Student: The target is a protein adenylyltransferase from Bacillales. Its sequence is: MKRYNSEENDPYLLRQNLLGIQTYEQLEEAEALVFSIRAAELEQRGFHFPFTKEGFKSLHQHLFQDLYSFAGEFRDVQLMKGGTRFCQVEHLDLYSADLFCKLSKEPGWTTLEEAADRLAFFKSELNMLHPFREGNGRTTRIFIHAYARSKGLEWAYETIPREVYMEAMIESVIKSDSLKALFLETLDFM

The starting design, a minibinder of 64 residues, is: MSRLQRRGDYRANGRRFDTLLELARALFGVDRVEPDEEFAPNAFLVYEPDGSVYRVSEYSYARL

Computed backbone of the complex, before any changes:
Amino acid sequence: MKRYNSEENDPYLLRQNLLGIQTYEQLEEAEALVFSIRAAELEQRGFHFPFTKEGFKSLHQHLFQDLYSFAGEFRDVQLMKGGTRFCQVEHLDLYSADLFCKLSKEPGWTTLEEAADRLAFFKSELNMLHPFREGNGRTTRIFIHAYARSKGLEWAYETIPREVYMEAMIESVIKSDSLKALFLETLDFM
Amino acid sequence: MSRLQRRGDYRANGRRFDTLLELARALFGVDRVEPDEEFAPNAFLVYEPDGSVYRVSEYSYARL
Repeated sequence: MKRYNSEENDPYLLRQNLLGIQTYEQLEEAEALVFSIRAAELEQRGFHFPFTKEGFKSLHQHLFQDLYSFAGEFRDVQLMKGGTRFCQVEHLDLYSADLFCKLSKEPGWTTLEEAADRLAFFKSELNMLHPFREGNGRTTRIFIHAYARSKGLEWAYETIPREVYMEAMIESVIKSDSLKALFLETLDFM
Repeated sequence: MSRLQRRGDYRANGRRFDTLLELARALFGVDRVEPDEEFAPNAFLVYEPDGSVYRVSEYSYARL
């Protein structure tokens, strides 16, 4: 399909959620609850999952298995949000293969500046990939948190005010200066 | 009144639930979720089988 579907207020989600939810407000509330409980289960286990395309899909499946039948599956439609066009559906396979290949070859980082730069790169690239019908932001946040831990860093993303985080992610479509600054302020070597 | 206890309309496992708290308990277990309104209006506690307790708020969670 060449038409773009909006991730925000997507009627598909009201028709297809597993919980019979009929309003976007209730869907957002239920998603926050379900996501948080499933994320807590992963943290209790130490975030042990592979940092591959298959691991990213499995993470999404785990986080959203109670809410969406498409949990763990890459979309087959075009998406946009706020005028931003995400990866074209016909390019998802190649773009994701390239991105996870780069991630698999990433060396260890020796400074916070280097770590912040590389994490901002991968986080913004995963955001532009946007491979699921919904749940991309939350899945990417958990993935980047776990990935930083695998490189010896703790990321205190919960200390970032929501509005500041959202503004940095919107900016990252064009430039990553604010996102890098947020990482620099909230990363520490373990 | 927390959002966990406000009236809604949720379905799971062939049953209907009037609140998000009732839904959460049906999906995850009666003893798994408890409101924590003294901490924040929409906060809740999650109890894991190993005895761990997590505080969850709008978009974050933390082990206690």

What is the site like?

Tutor: It is mostly helical. Target L33, V34 and I37 form a hydrophobic patch, covered by binder residues including L20, F28, F44 and V46. Around it lie target glutamates such as E29, E41 and E43, and a loop carrying L19 and I21. Every structure and effect on binding here is computed rather than measured.

Student: Each step modifies the baseline, the best design so far. What happens with G8->I, Y59->K and Y61->R?

Tutor: Binder G8 grazes target Q26. Y59 lies against target R162 and makes a backbone hydrogen bond to R141, while Y61 covers target A39 and E43. The replacements are predicted to be very damaging, and no reliable pose emerges. Trading two aromatic rings for flexible cations may remove useful packing.

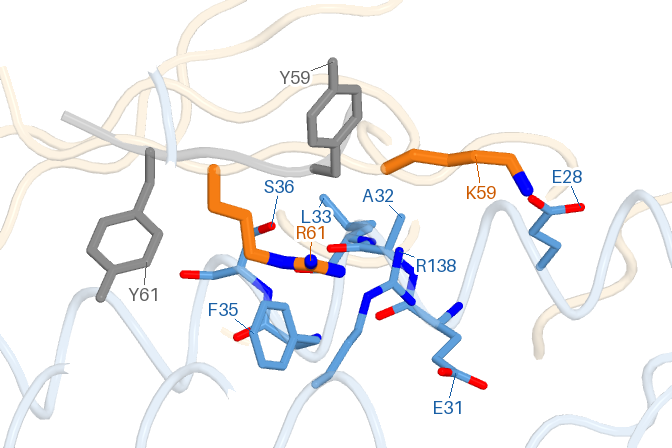
Y61->R and Y59->K are overlaid on the earlier pose near target F35, S36 and R138, with old side chains gray, new ones orange and target residues blue. Here and below, any dashes link polar atoms that lie close in one sampled model; the text goes by what most predictions agree on, which may be fewer bonds.

Student: What about R3->L, Y10->M and S52->L?

Tutor: Binder R3 forms a salt bridge with target E29, Y10 rests on target I21 and Q26, and S52 skims target Q44. This variant is expected to be a much weaker binder, with no dependable placement. Losing the charge pair or the ring could be responsible.

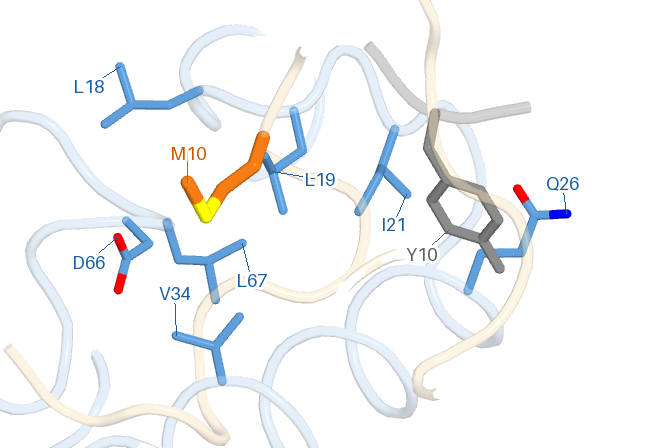
Y10->M is overlaid on the earlier pose near target L19, I21 and Q26.

Student: And Y10->R, L20->R and F44->A?

Tutor: Besides the Y10 contacts, this involves binder L20, on target E29, A30 and L33, and binder F44, also on L33. The modelled interface deteriorates sharply, leaving the pose uncertain. Arginine probably brings charge into the hydrophobic patch, while alanine leaves a gap.

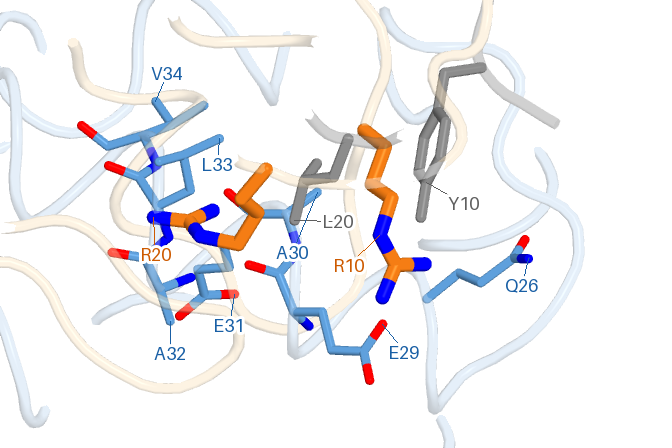
Y10->R and L20->R are overlaid on the earlier pose near target Q26, A30 and L33.

Student: How do F44->Y and Y59->F fare?

Tutor: Binder F44 sits on target L33, and Y59 by target R141 and R162. The pair is predicted to strengthen binding and gives a new baseline. Y44 keeps the L33 contact and F59 leans on R141, although binder R3 loses its salt bridge. Both replacements preserve a ring, which may allow packing to adjust, but neither can take the credit alone.

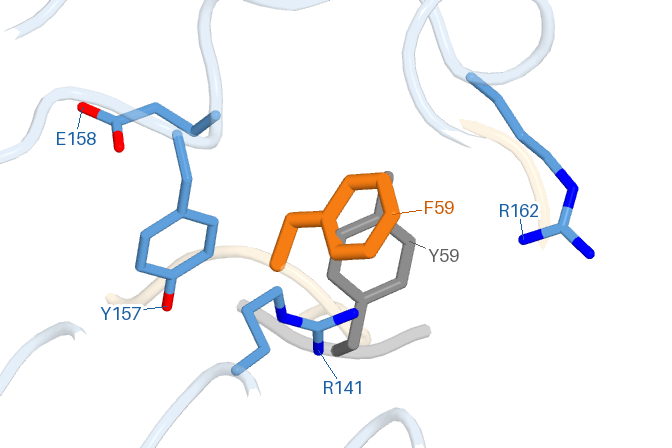
Y59->F appears near target R141, Y157 and R162, with the old binder overlaid on the new pose.

Student: What follows from D9->P, R25->Q and E38->D?

Tutor: Binder D9 brushes target L19, G20 and Q26, and the other two have no persistent partner. The predicted effect is positive, so all three are carried forward. P9 still makes only glancing contact, but binder V56, Y61 and A62 gain packing on target L33, Y157 and E158, respectively. Contacts at the replaced positions don't explain the gain.

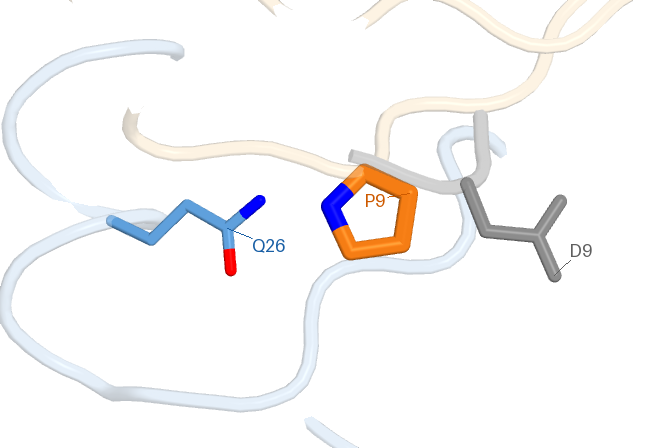
D9->P is shown with target Q26.

Student: Then what of P9->D, N42->D and R63->L?

Tutor: All three touch the target lightly: P9 at L19 and G20, N42 at E29, and R63 at E43 and Q44. This step is predicted to weaken binding greatly. D9 stays marginal, D42 and L63 hold no steady contact, and binder V46 and V56 lose target I37 and L33. That lost hydrophobic packing may matter, though its cause is unclear.

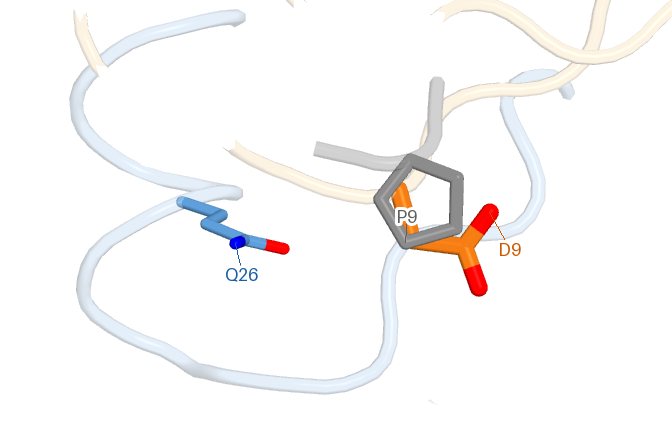
P9->D is shown with target Q26.

Student: Suppose the replacements are E48->M, D50->N and S60->F?

Tutor: Binder E48 lies against target A40 and Q44, D50 also meets Q44, and S60 grazes target Y157 and E158. The modelled interface deteriorates. N50 hydrogen-bonds to Q44 and F60 rests on E158, but M48 hardly reaches Q44, and binder R32 loses its salt bridge to target E41. The gains apparently fail to offset the losses.

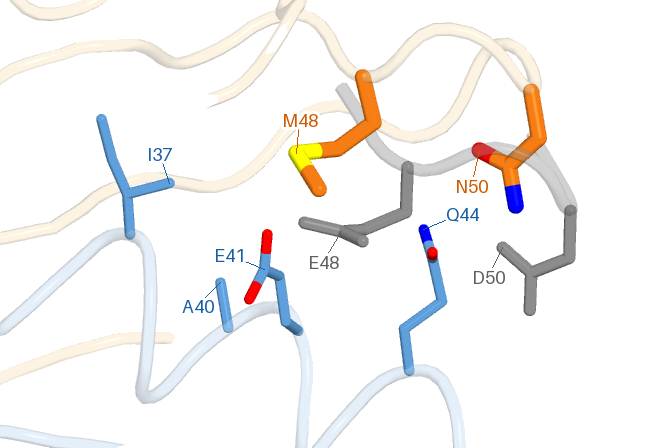
E48->M and D50->N are shown with target A40, E41 and Q44.

Student: What do E48->R and Y54->R do?

Tutor: Binder E48 again starts on target A40 and Q44, and Y54 covers target A40 and E43. The predicted effect is negative. R48 hydrogen-bonds to Q44 and R54 pairs with E43, yet binder A24 loses target L33, and the bridge to target E41 goes. An exposed charge pair may be poor compensation for a ring's packing.

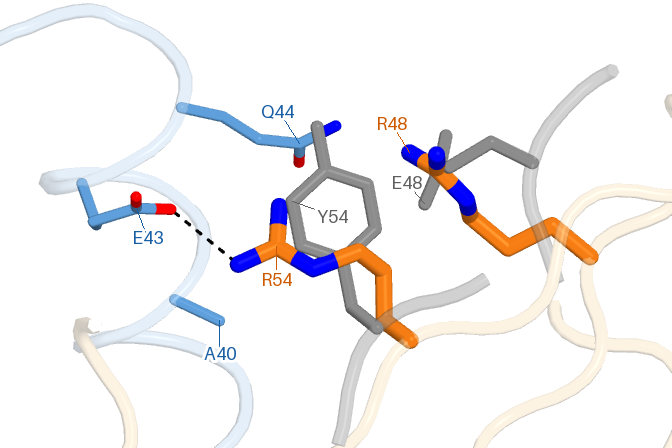
Y54->R and E48->R appear near target A40, E43 and Q44, with the old binder overlaid on the new pose.

Student: And Y54->R with F59->Y and R63->L?

Tutor: In the baseline, Y54 covers target A40 and E43, F59 nestles against target R162 and Y165, and R63 skims target E43 and Q44. A far weaker binder is expected, with no trustworthy pose. Y54->R and R63->L each appear in earlier setbacks, and F59->Y undoes part of a gain, so all three are suspects.

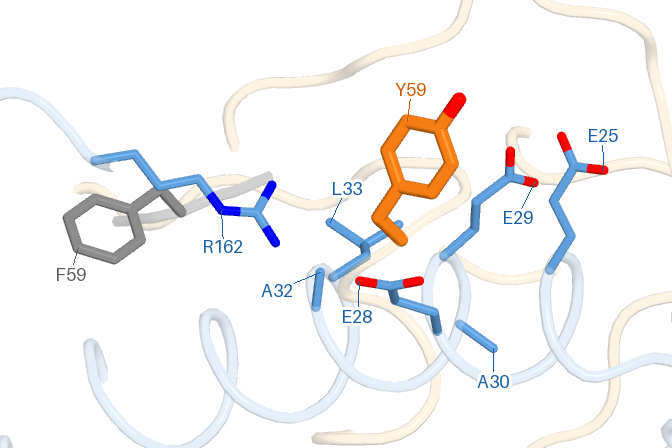
F59->Y is overlaid on the earlier pose, with target E29, L33 and R162 drawn.

Student: How about F28->K and Y54->H?

Tutor: Binder F28 spans target V34, I37 and R38, while Y54 sits as before. The pair is predicted to be severely damaging. The pose moves, K28 makes only a backbone hydrogen bond to R38, and H54 touches target A40 and hydrogen-bonds to Q44. Lysine probably covers the hydrophobic patch poorly, and it brings positive charge toward an arginine.

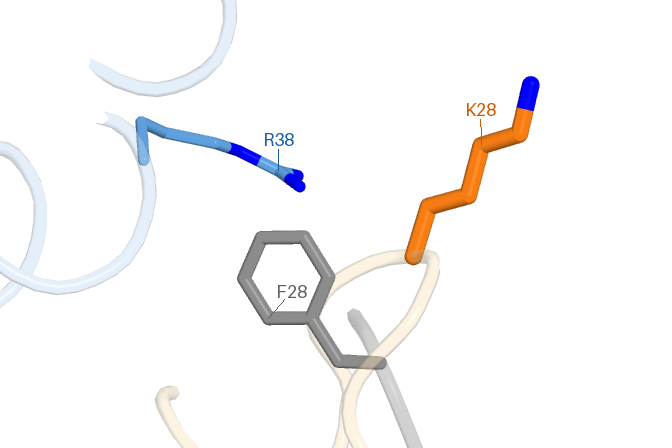
F28->K appears near target R38, with the old binder overlaid on the new pose.

Student: What comes of E58->W, F59->D and S60->N?

Tutor: Binder E58 sits near the like charge of target E28, F59 against target R162 and Y165, and S60 at the fringe of target Y157 and E158. The step is predicted to weaken binding. In a shifted pose, W58 meets target R138 and makes a backbone hydrogen bond to S36, while D59 pairs with target R141. Losing the ring at 59 may outweigh these additions.

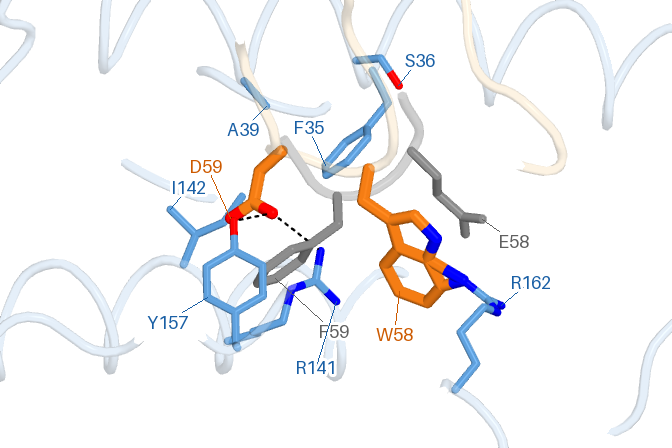
E58->W and F59->D appear near target S36, R141 and R162, with the old binder overlaid on the new pose.

Student: What about R7->T, L20->W and Y61->L?

Tutor: Binder R7 forms salt bridges with target E25 and E29, and L20 sits on the hydrophobic patch. Y61 contacts target S36, A39, I142 and Y157 and hydrogen-bonds to E43. The predicted effect is strongly negative, and the binder cannot be placed reliably. Tryptophan may be too bulky, while the shorter side chains at 7 and 61 probably give up contacts.

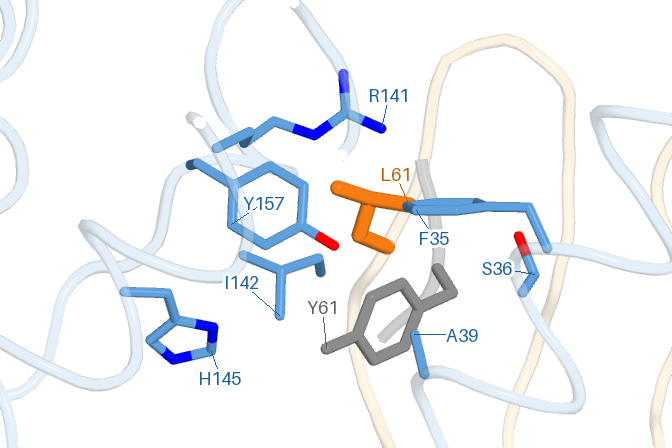
Y61->L is overlaid on the earlier pose near target A39, I142 and Y157.

Student: And P35->L, N42->D and A62->R?

Tutor: Binder P35 has no lasting contact, N42 brushes target E29, and A62 rests on target E158. The modelled interface improves, and this becomes the baseline. The pose shifts and D42 forms a salt bridge with target R162, while L35 and R62 find no steady partner. That bridge may help, but the earlier N42->D variant lacks it, so it seems to depend on context. The bridge to target E41 disappears here too, suggesting it is dispensable.

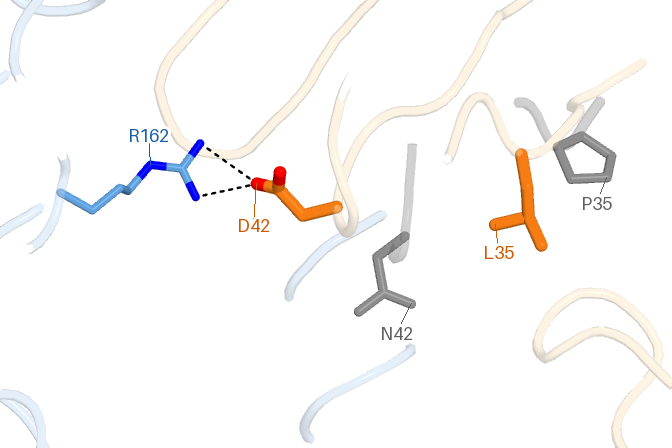
N42->D and P35->L appear with target R162, with the old binder overlaid on the new pose.

Student: How do R6->Q, D42->E and Y61->T turn out?

Tutor: Binder R6 now pairs with target E25 and E29, and D42 with target R162, while Y61 lies across target A40, E43 and Q44. These replacements are predicted to weaken binding substantially. Q6 loses contact, E42 touches target A32 instead of R162, and T61 keeps only A40 and Q44. Lost salt bridges and a smaller packing surface plausibly both contribute.

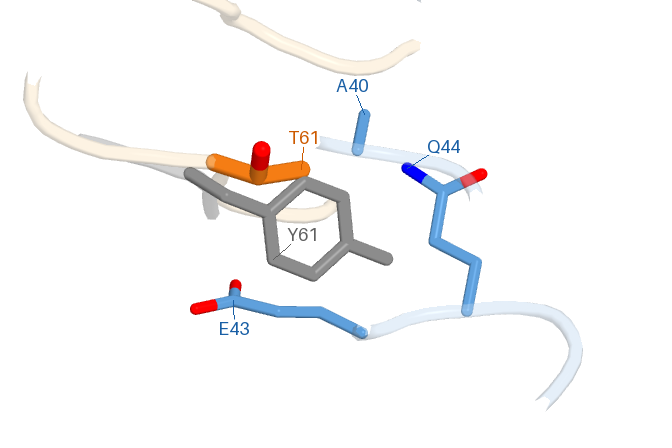
Y61->T is shown with target A40, E43 and Q44.

Student: What happens with L20->E, F28->S and F59->L?

Tutor: Binder L20 and F28 cover the hydrophobic patch, and F59 now fits among target R141, Y157, R162 and Y165. The modelled interface deteriorates drastically, with no credible pose. A charged residue and a small polar one likely suit the patch badly, and leucine lacks a flat face to lay against arginines and tyrosines.

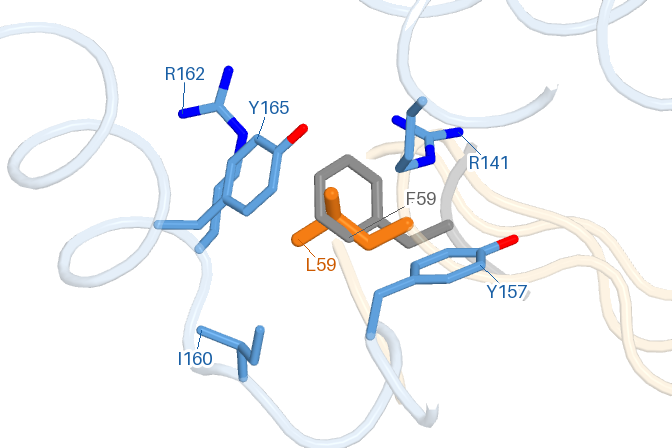
F59->L is shown with target R141, Y157, R162 and Y165.

Student: And with R11->E, L45->V and S60->D?

Tutor: Binder R11 shares a backbone hydrogen bond with target L19, L45 has no stable contact, and S60 skims target E158. The variant is expected to be a weaker binder. E11 keeps the backbone bond and adds target G20, V45 and D60 lack steady partners, and binder E58 loses its hold on target S36 and R138. An acid near target E158 might unsettle the neighbouring binder loop.

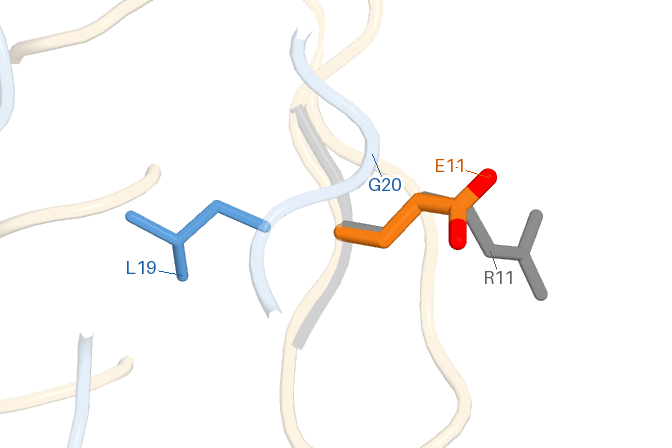
R11->E is shown with target L19 and G20.

Student: What of Q5->N, P9->D and S52->T?

Tutor: Binder Q5 and S52 have no regular contact, and P9 grazes target L19 and G20. The combination is predicted to be advantageous and is kept. D9 adds a light touch on target Q26, N5 and T52 stay uninvolved, and binder R6 loses its bridge to target E25. These contacts don't account for the improvement. Since P9->D also appears in a setback, position 9 shows no clear preference.

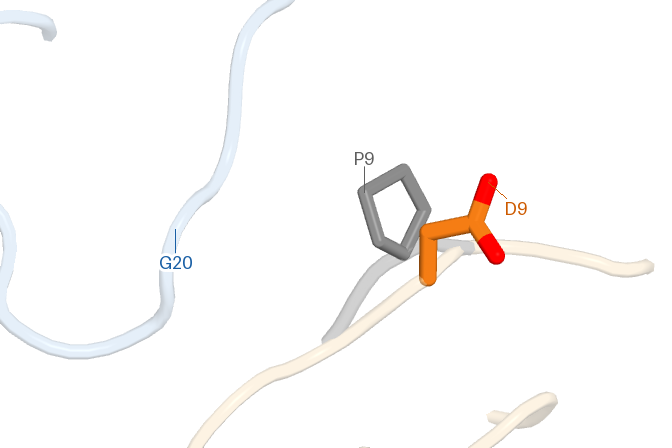
P9->D is shown with target G20.

Student: Which design is best overall?

Tutor: That last baseline, which is expected to be a much stronger binder than the start and has a confidently predicted interface. It carries Q5->N, R25->Q, P35->L, E38->D, N42->D, F44->Y, S52->T, Y59->F and A62->R.

Its sequence is: MSRLNRRGDYRANGRRFDTLLELAQALFGVDRVELDEDFAPDAYLVYEPDGTVYRVSEFSYRRL

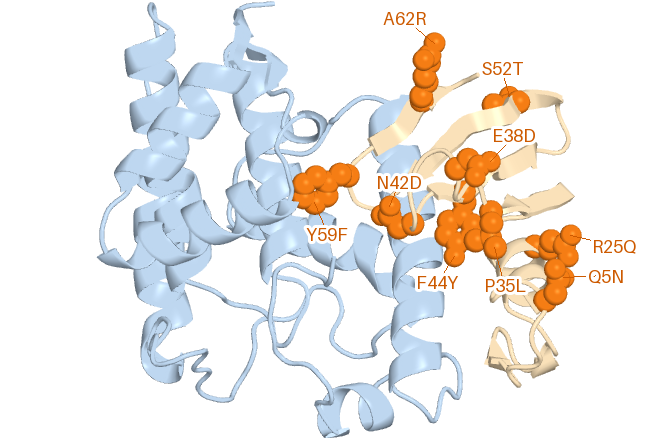
The whole final complex shows the target in pale blue and the binder in pale orange, with side chains that differ from the start as orange spheres.

Student: So what does this target want from a binder?

Tutor: The predictions favor hydrophobic cover for target L33, V34 and I37: leucine at binder position 20, phenylalanine at 28, an aromatic ring at 44 and valine at 46. Around that core they favor more rings, with F59 among the target's arginines and tyrosines, Y54 and Y61 by target A40, and Y10 on target I21. At the edges, the best design pairs R6 with target E29 and D42 with target R162.

They disfavor charge or much extra bulk at 20, polar side chains at 28, and giving up those rings, even for a new salt bridge. Because the replacements always come in groups, each of these preferences remains an inference.